# Mutating a nanobody against a DUF3788 domain

The target is a DUF3788 domain-containing protein from Bacillota, and the sequence shown may be just one domain of it.

Target sequence: MMVNELNQEELESIIGKKKTKLFKKLNSQIHRFYQLDELWCTGGKNWDYEYKIKSKSKSFCSFLFKENVLGFMIIFGKDERVSVEEKRLQFSKEILEKYDNASTFHDGKWVLFEINSDNLNDQFLKLLEIKRKPNVK

The site combines the target's N-terminal loop (M1 to N7), a helical face (E9, E10, S13, I14), a stretch of strand and loop from T42 to Y49, and the loop carrying E67. It is rich in acidic side chains.

The binder is a 117-residue nanobody. Both chains are numbered sequentially, without an antibody numbering scheme.

Starting nanobody: DVQLVESGGGVVQPGGSLRLSCVASGYLSSHTSNGWYRQAPGKEREKVAHITFKGNTNYADSAKGRFTISRDESKNTVYLQMNSLRPEDTAAYYCRAYDADTGTSYWGQGTLVTVSS

The predicted pose of the binder on its target:
Amino acid sequence: MMVNELNQEELESIIGKKKTKLFKKLNSQIHRFYQLDELWCTGGKNWDYEYKIKSKSKSFCSFLFKENVLGFMIIFGKDERVSVEEKRLQFSKEILEKYDNASTFHDGKWVLFEINSDNLNDQFLKLLEIKRKPNVK
Amino acid sequence: DVQLVESGGGVVQPGGSLRLSCVASGYLSSHTSNGWYRQAPGKEREKVAHITFKGNTNYADSAKGRFTISRDESKNTVYLQMNSLRPEDTAAYYCRAYDADTGTSYWGQGTLVTVSS
């Protein structure tokens, strides 16, 4: 269900100041390279809120929020999974472990990362390039 | 219009307990979260406890194990049970409601808690 954009005070109340800064940093990096639609929703069964970034009605990525947890979800379709296999050597062991262990459903492979630092942000951006070429330098 | 009224503050000795209440009037959506915040003189306001619209809670490190946030939706009331109080808990305590459907925060006027011998 759609909700309004969460203000900073509410974000900090859920995930804390550190993870709020991590969310804003990665989100800012994504928006620097991609001009896509965004939507705030109530989360699914295991999350309070979801911030979705969409490309023409299809999921590009999303951020997920619950008590002290910041999640980052990328859903890889069939052609995108082929591309990941072609480019496997470009990704760190940590990224590939999460990718390989994620479940595949009829709408794609749902790969969830828990964000605790910014050390994988460049890797996340590389994964997003598989879904869509950056349109801003 | 939404109004929040805190009560239950007062003076208590170290090691004592207090229960704060926050009664809401007016309309708040089912996607409303609640929190308790405090501000001592000369300090920034800080989160003490937060409860999401789904009932998930989190606490500041200074409050963990001593304070409990709870909500009684039938009474439109949010509580903060404060146990094992310390002098450093002395502050004005404010309740907050955040309605995610509108993005609006509502604040109470505050209730004073003083912990001293």

At the start, the nanobody's CDR3 lies along the target's N-terminal loop, CDR2 gathers around the target's D48, and framework residues meet the helix. All structures and effects on binding here come from computer prediction, not from measurement. Each mutant is built on and compared with the best design so far, called the reference.

## Mutant 1: S105->T

The nanobody's S105, in CDR3, only grazes the target's N7. Threonine keeps the hydroxyl and adds a methyl group.

The mutant ranks far lower and is dropped. The model cannot place it on the target with confidence, an effect that so faint a contact does not explain.

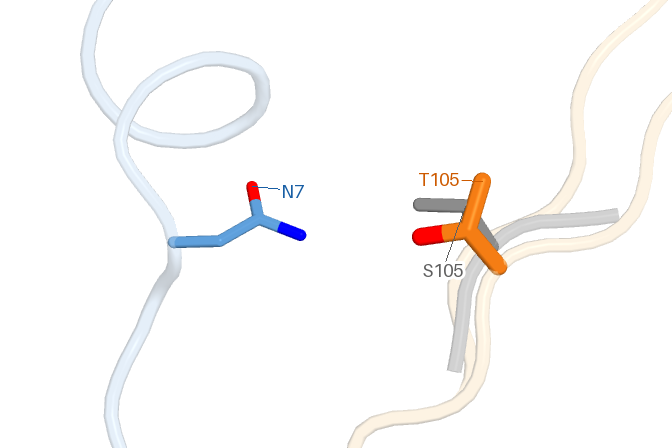
S105->T beside the target's N7, with the old side chain in gray, the new one in orange and target residues in blue. Each close-up shows one of several predicted models, with close polar atoms joined by dashes; some don't hold up in repeat predictions, and the text doesn't count them.

## Mutant 2: H31->G

In CDR1, H31 rests against the target's M1 and T42. Glycine removes its side chain altogether.

Computed binding goes down sharply, and the reference stays. No reliable binding mode emerges. The ring may be needed to bridge these two parts of the site, or glycine may make the loop too flexible.

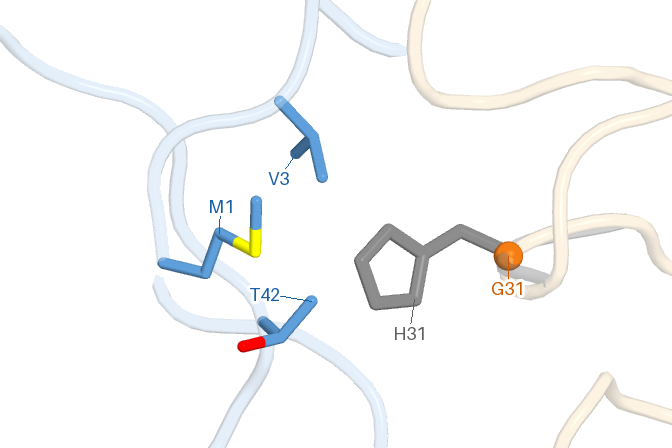
H31->G, laid onto the reference's pose, with the target's M1, V3 and T42.

## Mutant 3: T52->S

T52 in CDR2 presses against the target's D48 and hydrogen-bonds to it. Serine has the same hydroxyl without the methyl.

This mutant is a far better predicted binder and becomes the reference. S52 keeps the bond to D48 and adds one from its own backbone to the target's E67. Elsewhere, the nanobody's Y98 gains a hydrogen bond to the backbone of the target's N7. The hydroxyl seems to be the useful part, and shedding the methyl probably lets CDR2 settle more comfortably.

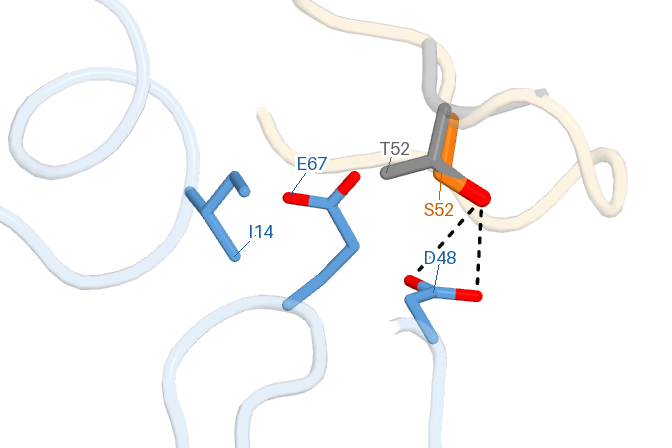
T52->S among the target's I14, D48 and E67.

## Mutant 4: S33->R and F53->L

S33 in CDR1 hydrogen-bonds to the target's E10, while F53 in CDR2 lies against the target's T42, D48 and Y49.

Together the mutations are predicted to be very damaging, and neither is kept. The complex is too uncertain to read contacts from. Arginine may be too long for the space beside E10 despite its complementary charge, and leucine lacks a flat aromatic face. Either could be responsible.

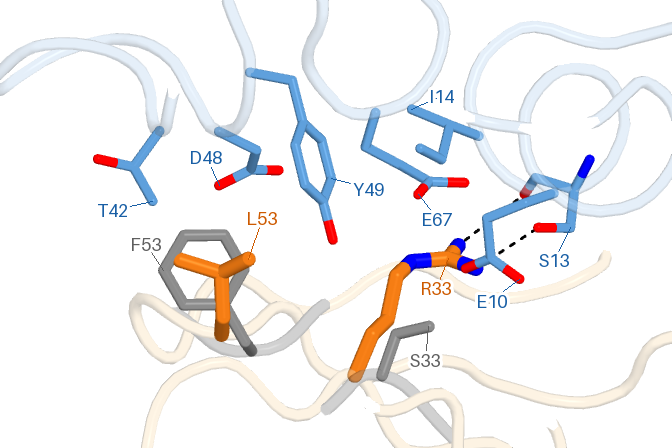
S33->R and F53->L with the target's E10, S13, I14, T42, D48, Y49 and E67.

## Mutant 5: S52->K

The nanobody's S52 bonds to the target's D48 and, through its backbone, to E67. Lysine brings a positive charge between these acids.

The mutant ranks far below the reference, so serine stays. No dependable pose is found. A position that prefers serine to threonine probably has no room for lysine, whatever its charge.

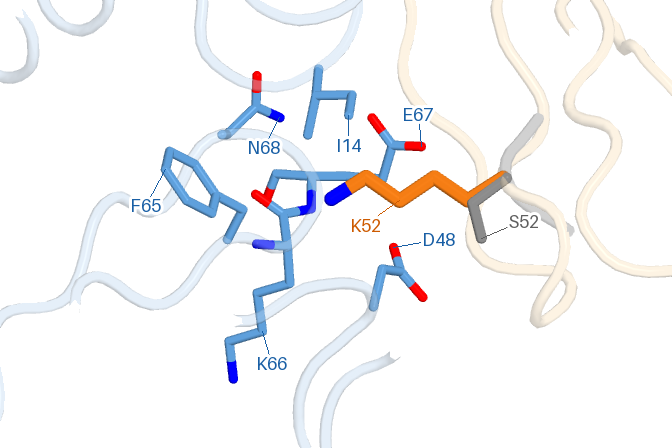
S52->K, laid onto the reference's pose, with the target's I14, D48, F65, K66, E67 and N68.

## Mutant 6: N56->R and Y98->F

N56 in CDR2 hydrogen-bonds to the target's D48. Y98 in CDR3 lies against the target's L6, N7 and E10 and bonds to the backbone of E5 and N7.

Computed binding goes up, and both mutations pass into the new reference. R56 forms salt bridges with the target's D48 and E67, leans on E67 and bonds to the backbone of K45. F98 keeps the ring's packing but gives up the hydrogen bonds.

The nanobody's R96 also gains a bond to the target's N7, while its H50 and S52 lose theirs to E67, and its N58 loses one to the backbone of I14. An arginine spanning the two acids is a plausible source of the gain, but its share cannot be separated from that of F98.

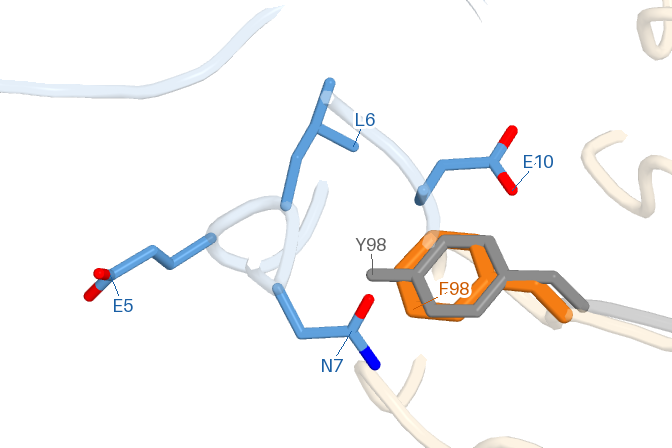
Y98->F against the target's E5, L6, N7 and E10.

## Mutant 7: N58->T and F98->L

N58 in CDR2 bonds to the backbone of the target's S13 and touches E67. The nanobody's F98 covers the target's L6, N7 and E10.

The result is a much poorer predicted binder, which is set aside. Its position on the target is unresolved. Leucine may fill the ring's space badly, or branched threonine may fit poorly at 58. The pair does not tell us which.

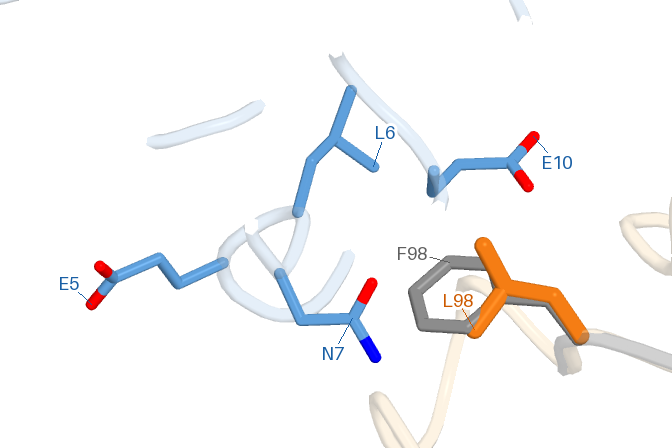
F98->L, laid onto the reference's pose, with the target's E5, L6, N7 and E10.

## Mutant 8: S105->T

In the current reference, the nanobody's S105 hydrogen-bonds to the target's N7, which it only grazed at the start.

The mutation is predicted to be tolerated, with no real gain, so serine is retained. T105 keeps the bond, although the nanobody's R96 loses its own to N7. The contrast with mutant 1 shows that an effect can depend on the rest of the design. Perhaps the improved interface absorbs a disturbance that the original could not.

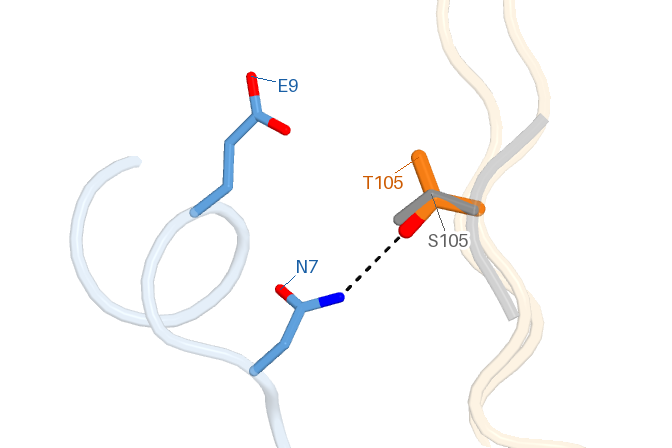
S105->T near the target's N7 and E9.

## Mutant 9: R96->G

R96 in CDR3 forms a salt bridge with the target's E10, hydrogen-bonds to N7 and lies against E9. Glycine has no side chain to do any of this.

The mutant ranks higher and takes over as the reference. G96 makes no lasting contact with the target, but the nanobody's framework E44 gains a salt bridge with the target's K17. The contacts alone do not account for the improvement. Possibly the bulky arginine costs more in crowding and lost hydration than it returns, and removing it lets the framework sit better on the helix.

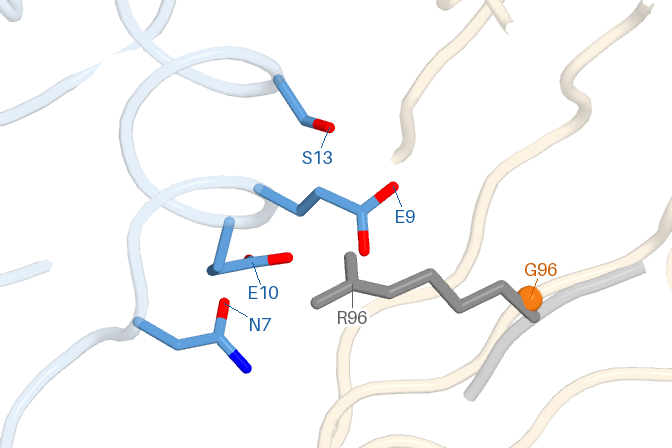
R96->G opposite the target's N7, E9, E10 and S13.

## Mutant 10: T57->V

T57 in CDR2 has only marginal contact with the target's E67. Valine has a similar shape but no hydroxyl.

Computed binding is essentially unchanged, and the reference stands. V57 is just as remote from E67, suggesting that this hydroxyl contributes little to the interface.

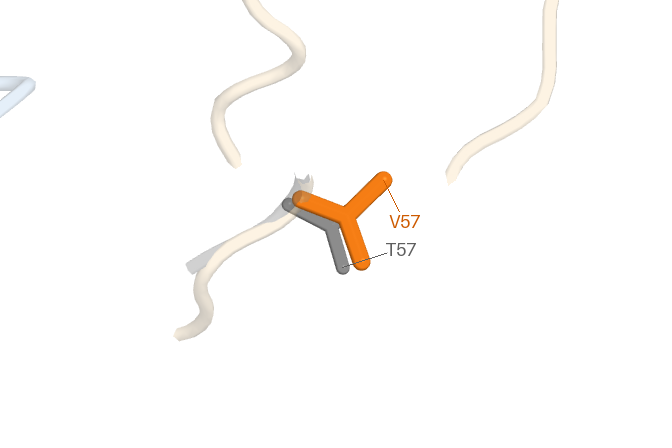
T57->V, with no target residue close enough to be drawn.

## Mutant 11: S52->H and F98->M

The nanobody's S52 hydrogen-bonds to the target's D48, and its F98 sits against the target's L6, N7 and E10.

This pair ranks far lower and is discarded. The prediction settles on no trustworthy complex. Histidine may crowd position 52, as lysine seems to, and flexible methionine may be a poor substitute for a rigid ring. Neither effect is isolated here.

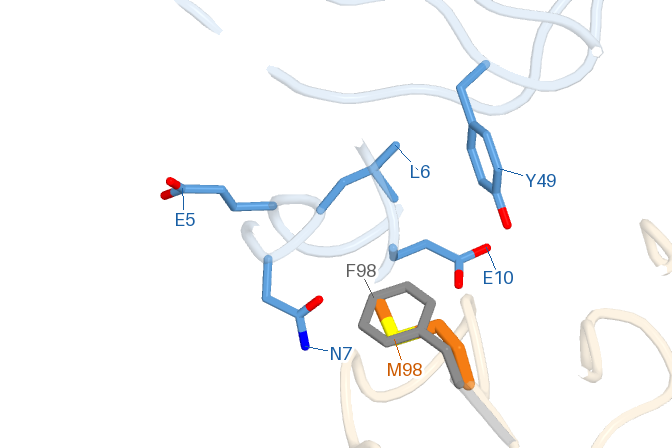
F98->M, laid onto the reference's pose, with the target's E5, L6, N7, E10 and Y49.

## Mutant 12: D101->E

D101 in CDR3 uses its backbone to hydrogen-bond to the target's N4. Glutamate lengthens the side chain and keeps its charge.

The mutant ranks about level with the reference and is not adopted. E101 preserves the bond and also reaches the target's M1. A backbone bond depends little on the side chain, and the extra touch at the chain's tip apparently adds little.

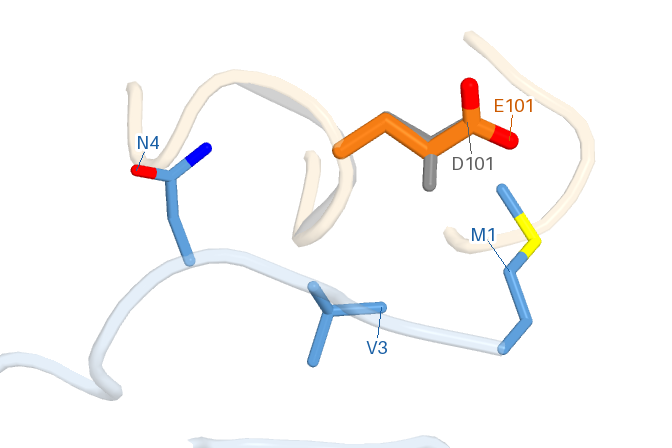
D101->E beside the target's M1, V3 and N4.

## Mutant 13: S105->L

The hydroxyl-bearing S105 of the nanobody bonds to the target's N7. Leucine is larger and nonpolar.

Computed binding falls steeply, so the mutation is left behind. L105 loses the bond and lies against the target's E9 instead. Trading a polar partnership for a hydrophobic group beside a carboxylate is probably unfavorable. Threonine, which can keep the bond, is tolerated in mutant 8.

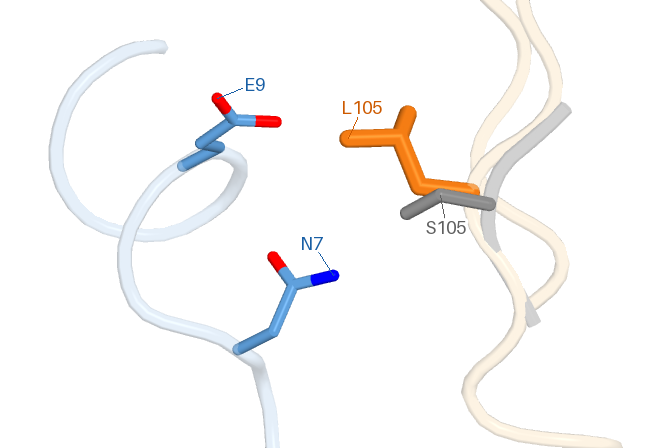
S105->L with the target's N7 and E9.

## Mutant 14: N58->G

In this reference, the nanobody's N58 bonds to the backbone of the target's S13 and I14 and rests on E67.

Glycine is predicted to be neutral, and N58 is kept. G58 only brushes the target's E67 and N68, but its neighbors rearrange. The nanobody's R56 lets go of E67, while its K47 forms a salt bridge and its H50 a hydrogen bond with that acid. Its Y37 also settles against the target's S13. These gains may offset the losses.

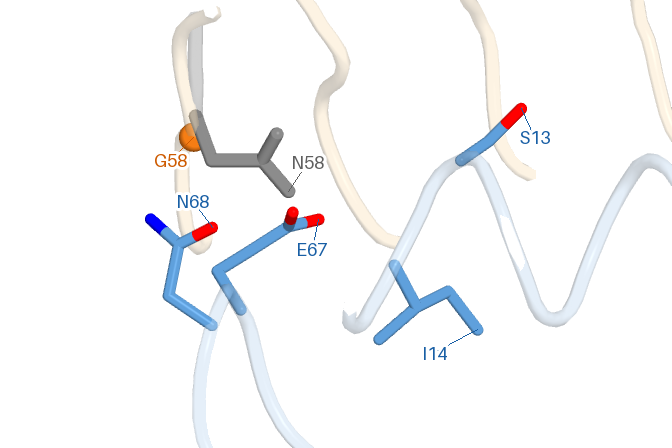
N58->G near the target's S13, I14, E67 and N68.

## Mutant 15: S52->K

The nanobody's S52 still hydrogen-bonds to the target's D48, now in a design carrying R56, F98 and G96.

Lysine is again predicted to be severely damaging and is rejected. The model finds no convincing placement. The same result in two backgrounds supports the idea that space is tight here.

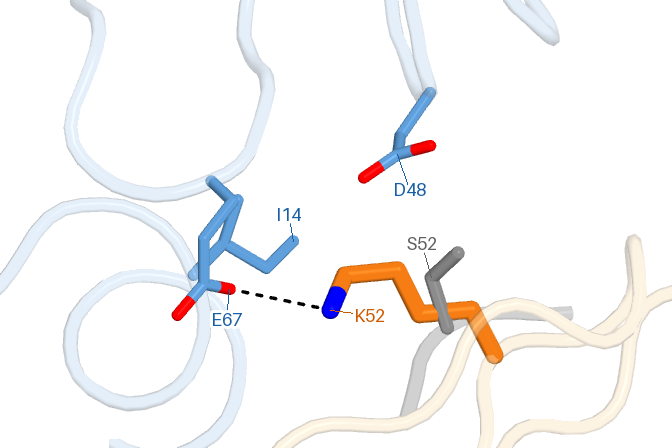
S52->K among the target's I14, D48 and E67.

## Mutant 16: F53->Y and G103->L

The nanobody's F53 lies against the target's T42, D48 and Y49, while G103 in CDR3 scarcely reaches the target's N4.

The mutant is a far poorer predicted binder, leaving the reference in place. Y53 keeps the ring's contacts and bonds to the backbone of D48, and L103 meets the target's N4 and E5. The nanobody's R56 replaces its K54 in packing against D48, but loses its contact and salt bridge with the target's E67.

That loss alone is an unlikely explanation, since mutant 14 tolerates it, albeit with new partners for E67. Leucine may strain a loop that needs glycine, or the added hydroxyl may shift CDR2.

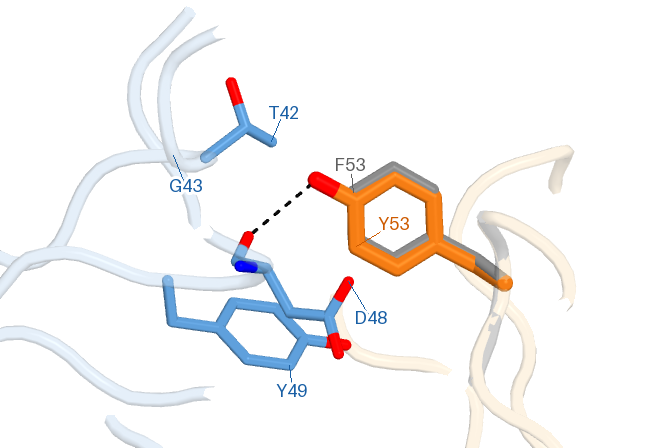
F53->Y with the target's T42, G43, D48 and Y49.

## Mutant 17: A100->N

A100 in CDR3 nestles against the target's V3 and Y49 and makes a backbone-to-backbone hydrogen bond with N4.

Computed binding drops heavily, and alanine stays. N100 keeps the backbone bond and both touches and hydrogen-bonds to Y49, but no longer meets V3. The nanobody's F98 loses the target's L6, and its R56 loses W47 and the salt bridge with E67. A larger, polar group in this small hydrophobic niche probably pushes the surrounding contacts apart.

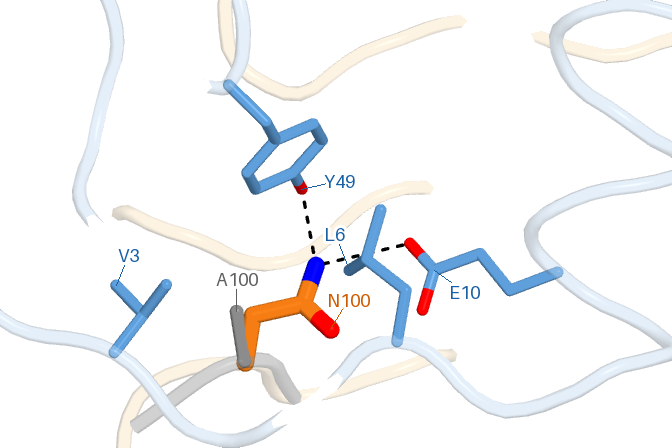
A100->N among the target's V3, L6, E10 and Y49.

## Mutant 18: T102->I

T102 in CDR3 now makes only glancing contact with the target's N4.

The ranking hardly moves, and the mutation is not carried forward. I102 is equally peripheral, so its larger hydrophobic side chain seems to find nothing to bury against.

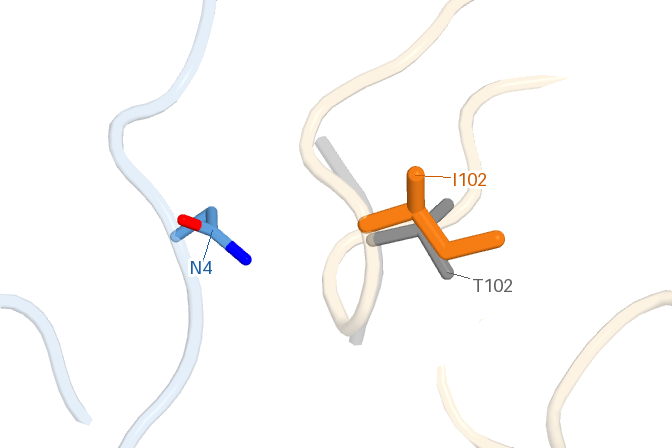
T102->I beside the target's N4.

## What this target wants from a binder

The best design is mutant 9, which carries T52->S, N56->R, Y98->F and R96->G. It ranks far higher than the starting nanobody, and its interface is predicted with confidence.

Final nanobody: DVQLVESGGGVVQPGGSLRLSCVASGYLSSHTSNGWYRQAPGKEREKVAHISFKGRTNYADSAKGRFTISRDESKNTVYLQMNSLRPEDTAAYYCGAFDADTGTSYWGQGTLVTVSS

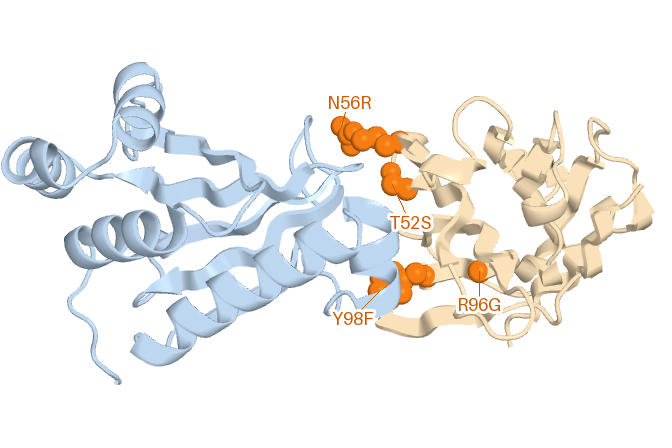
The final complex, with the target in pale blue, the nanobody in pale orange and the side chains that differ from the start as orange spheres.

Around the target's D48, the predictions favor a small hydroxyl at nanobody position 52 and, on the evidence of a paired change, a long cation at 56 that also reaches the target's E67. The nanobody's K54 bonds to the backbone of the target's G43 to W47 loop, and its F53 covers the target's T42 and Y49.

Along the target's N-terminal loop, they favor keeping the nanobody's H31, a small nonpolar residue at 100 and a small hydrogen-bonding one at 105. An aromatic ring at 98 also appears desirable, although its replacements all come paired with other mutations. On the helix, the nanobody's S33 and H50 bond to the target's E10, its Y37 and K47 hold S13, its W107 rests on E9 and its E44 pairs with K17. Glycine is preferred to arginine at 96.

Nanobody positions 57, 58, 101 and 102 accept the single substitutions tried, without predicted benefit. The predictions argue against bulk at 52, glycine at 31, asparagine at 100 and leucine at 105. They also discourage adding positive charge merely because the site is acidic: a cation appears to help only where it has room to reach its partners.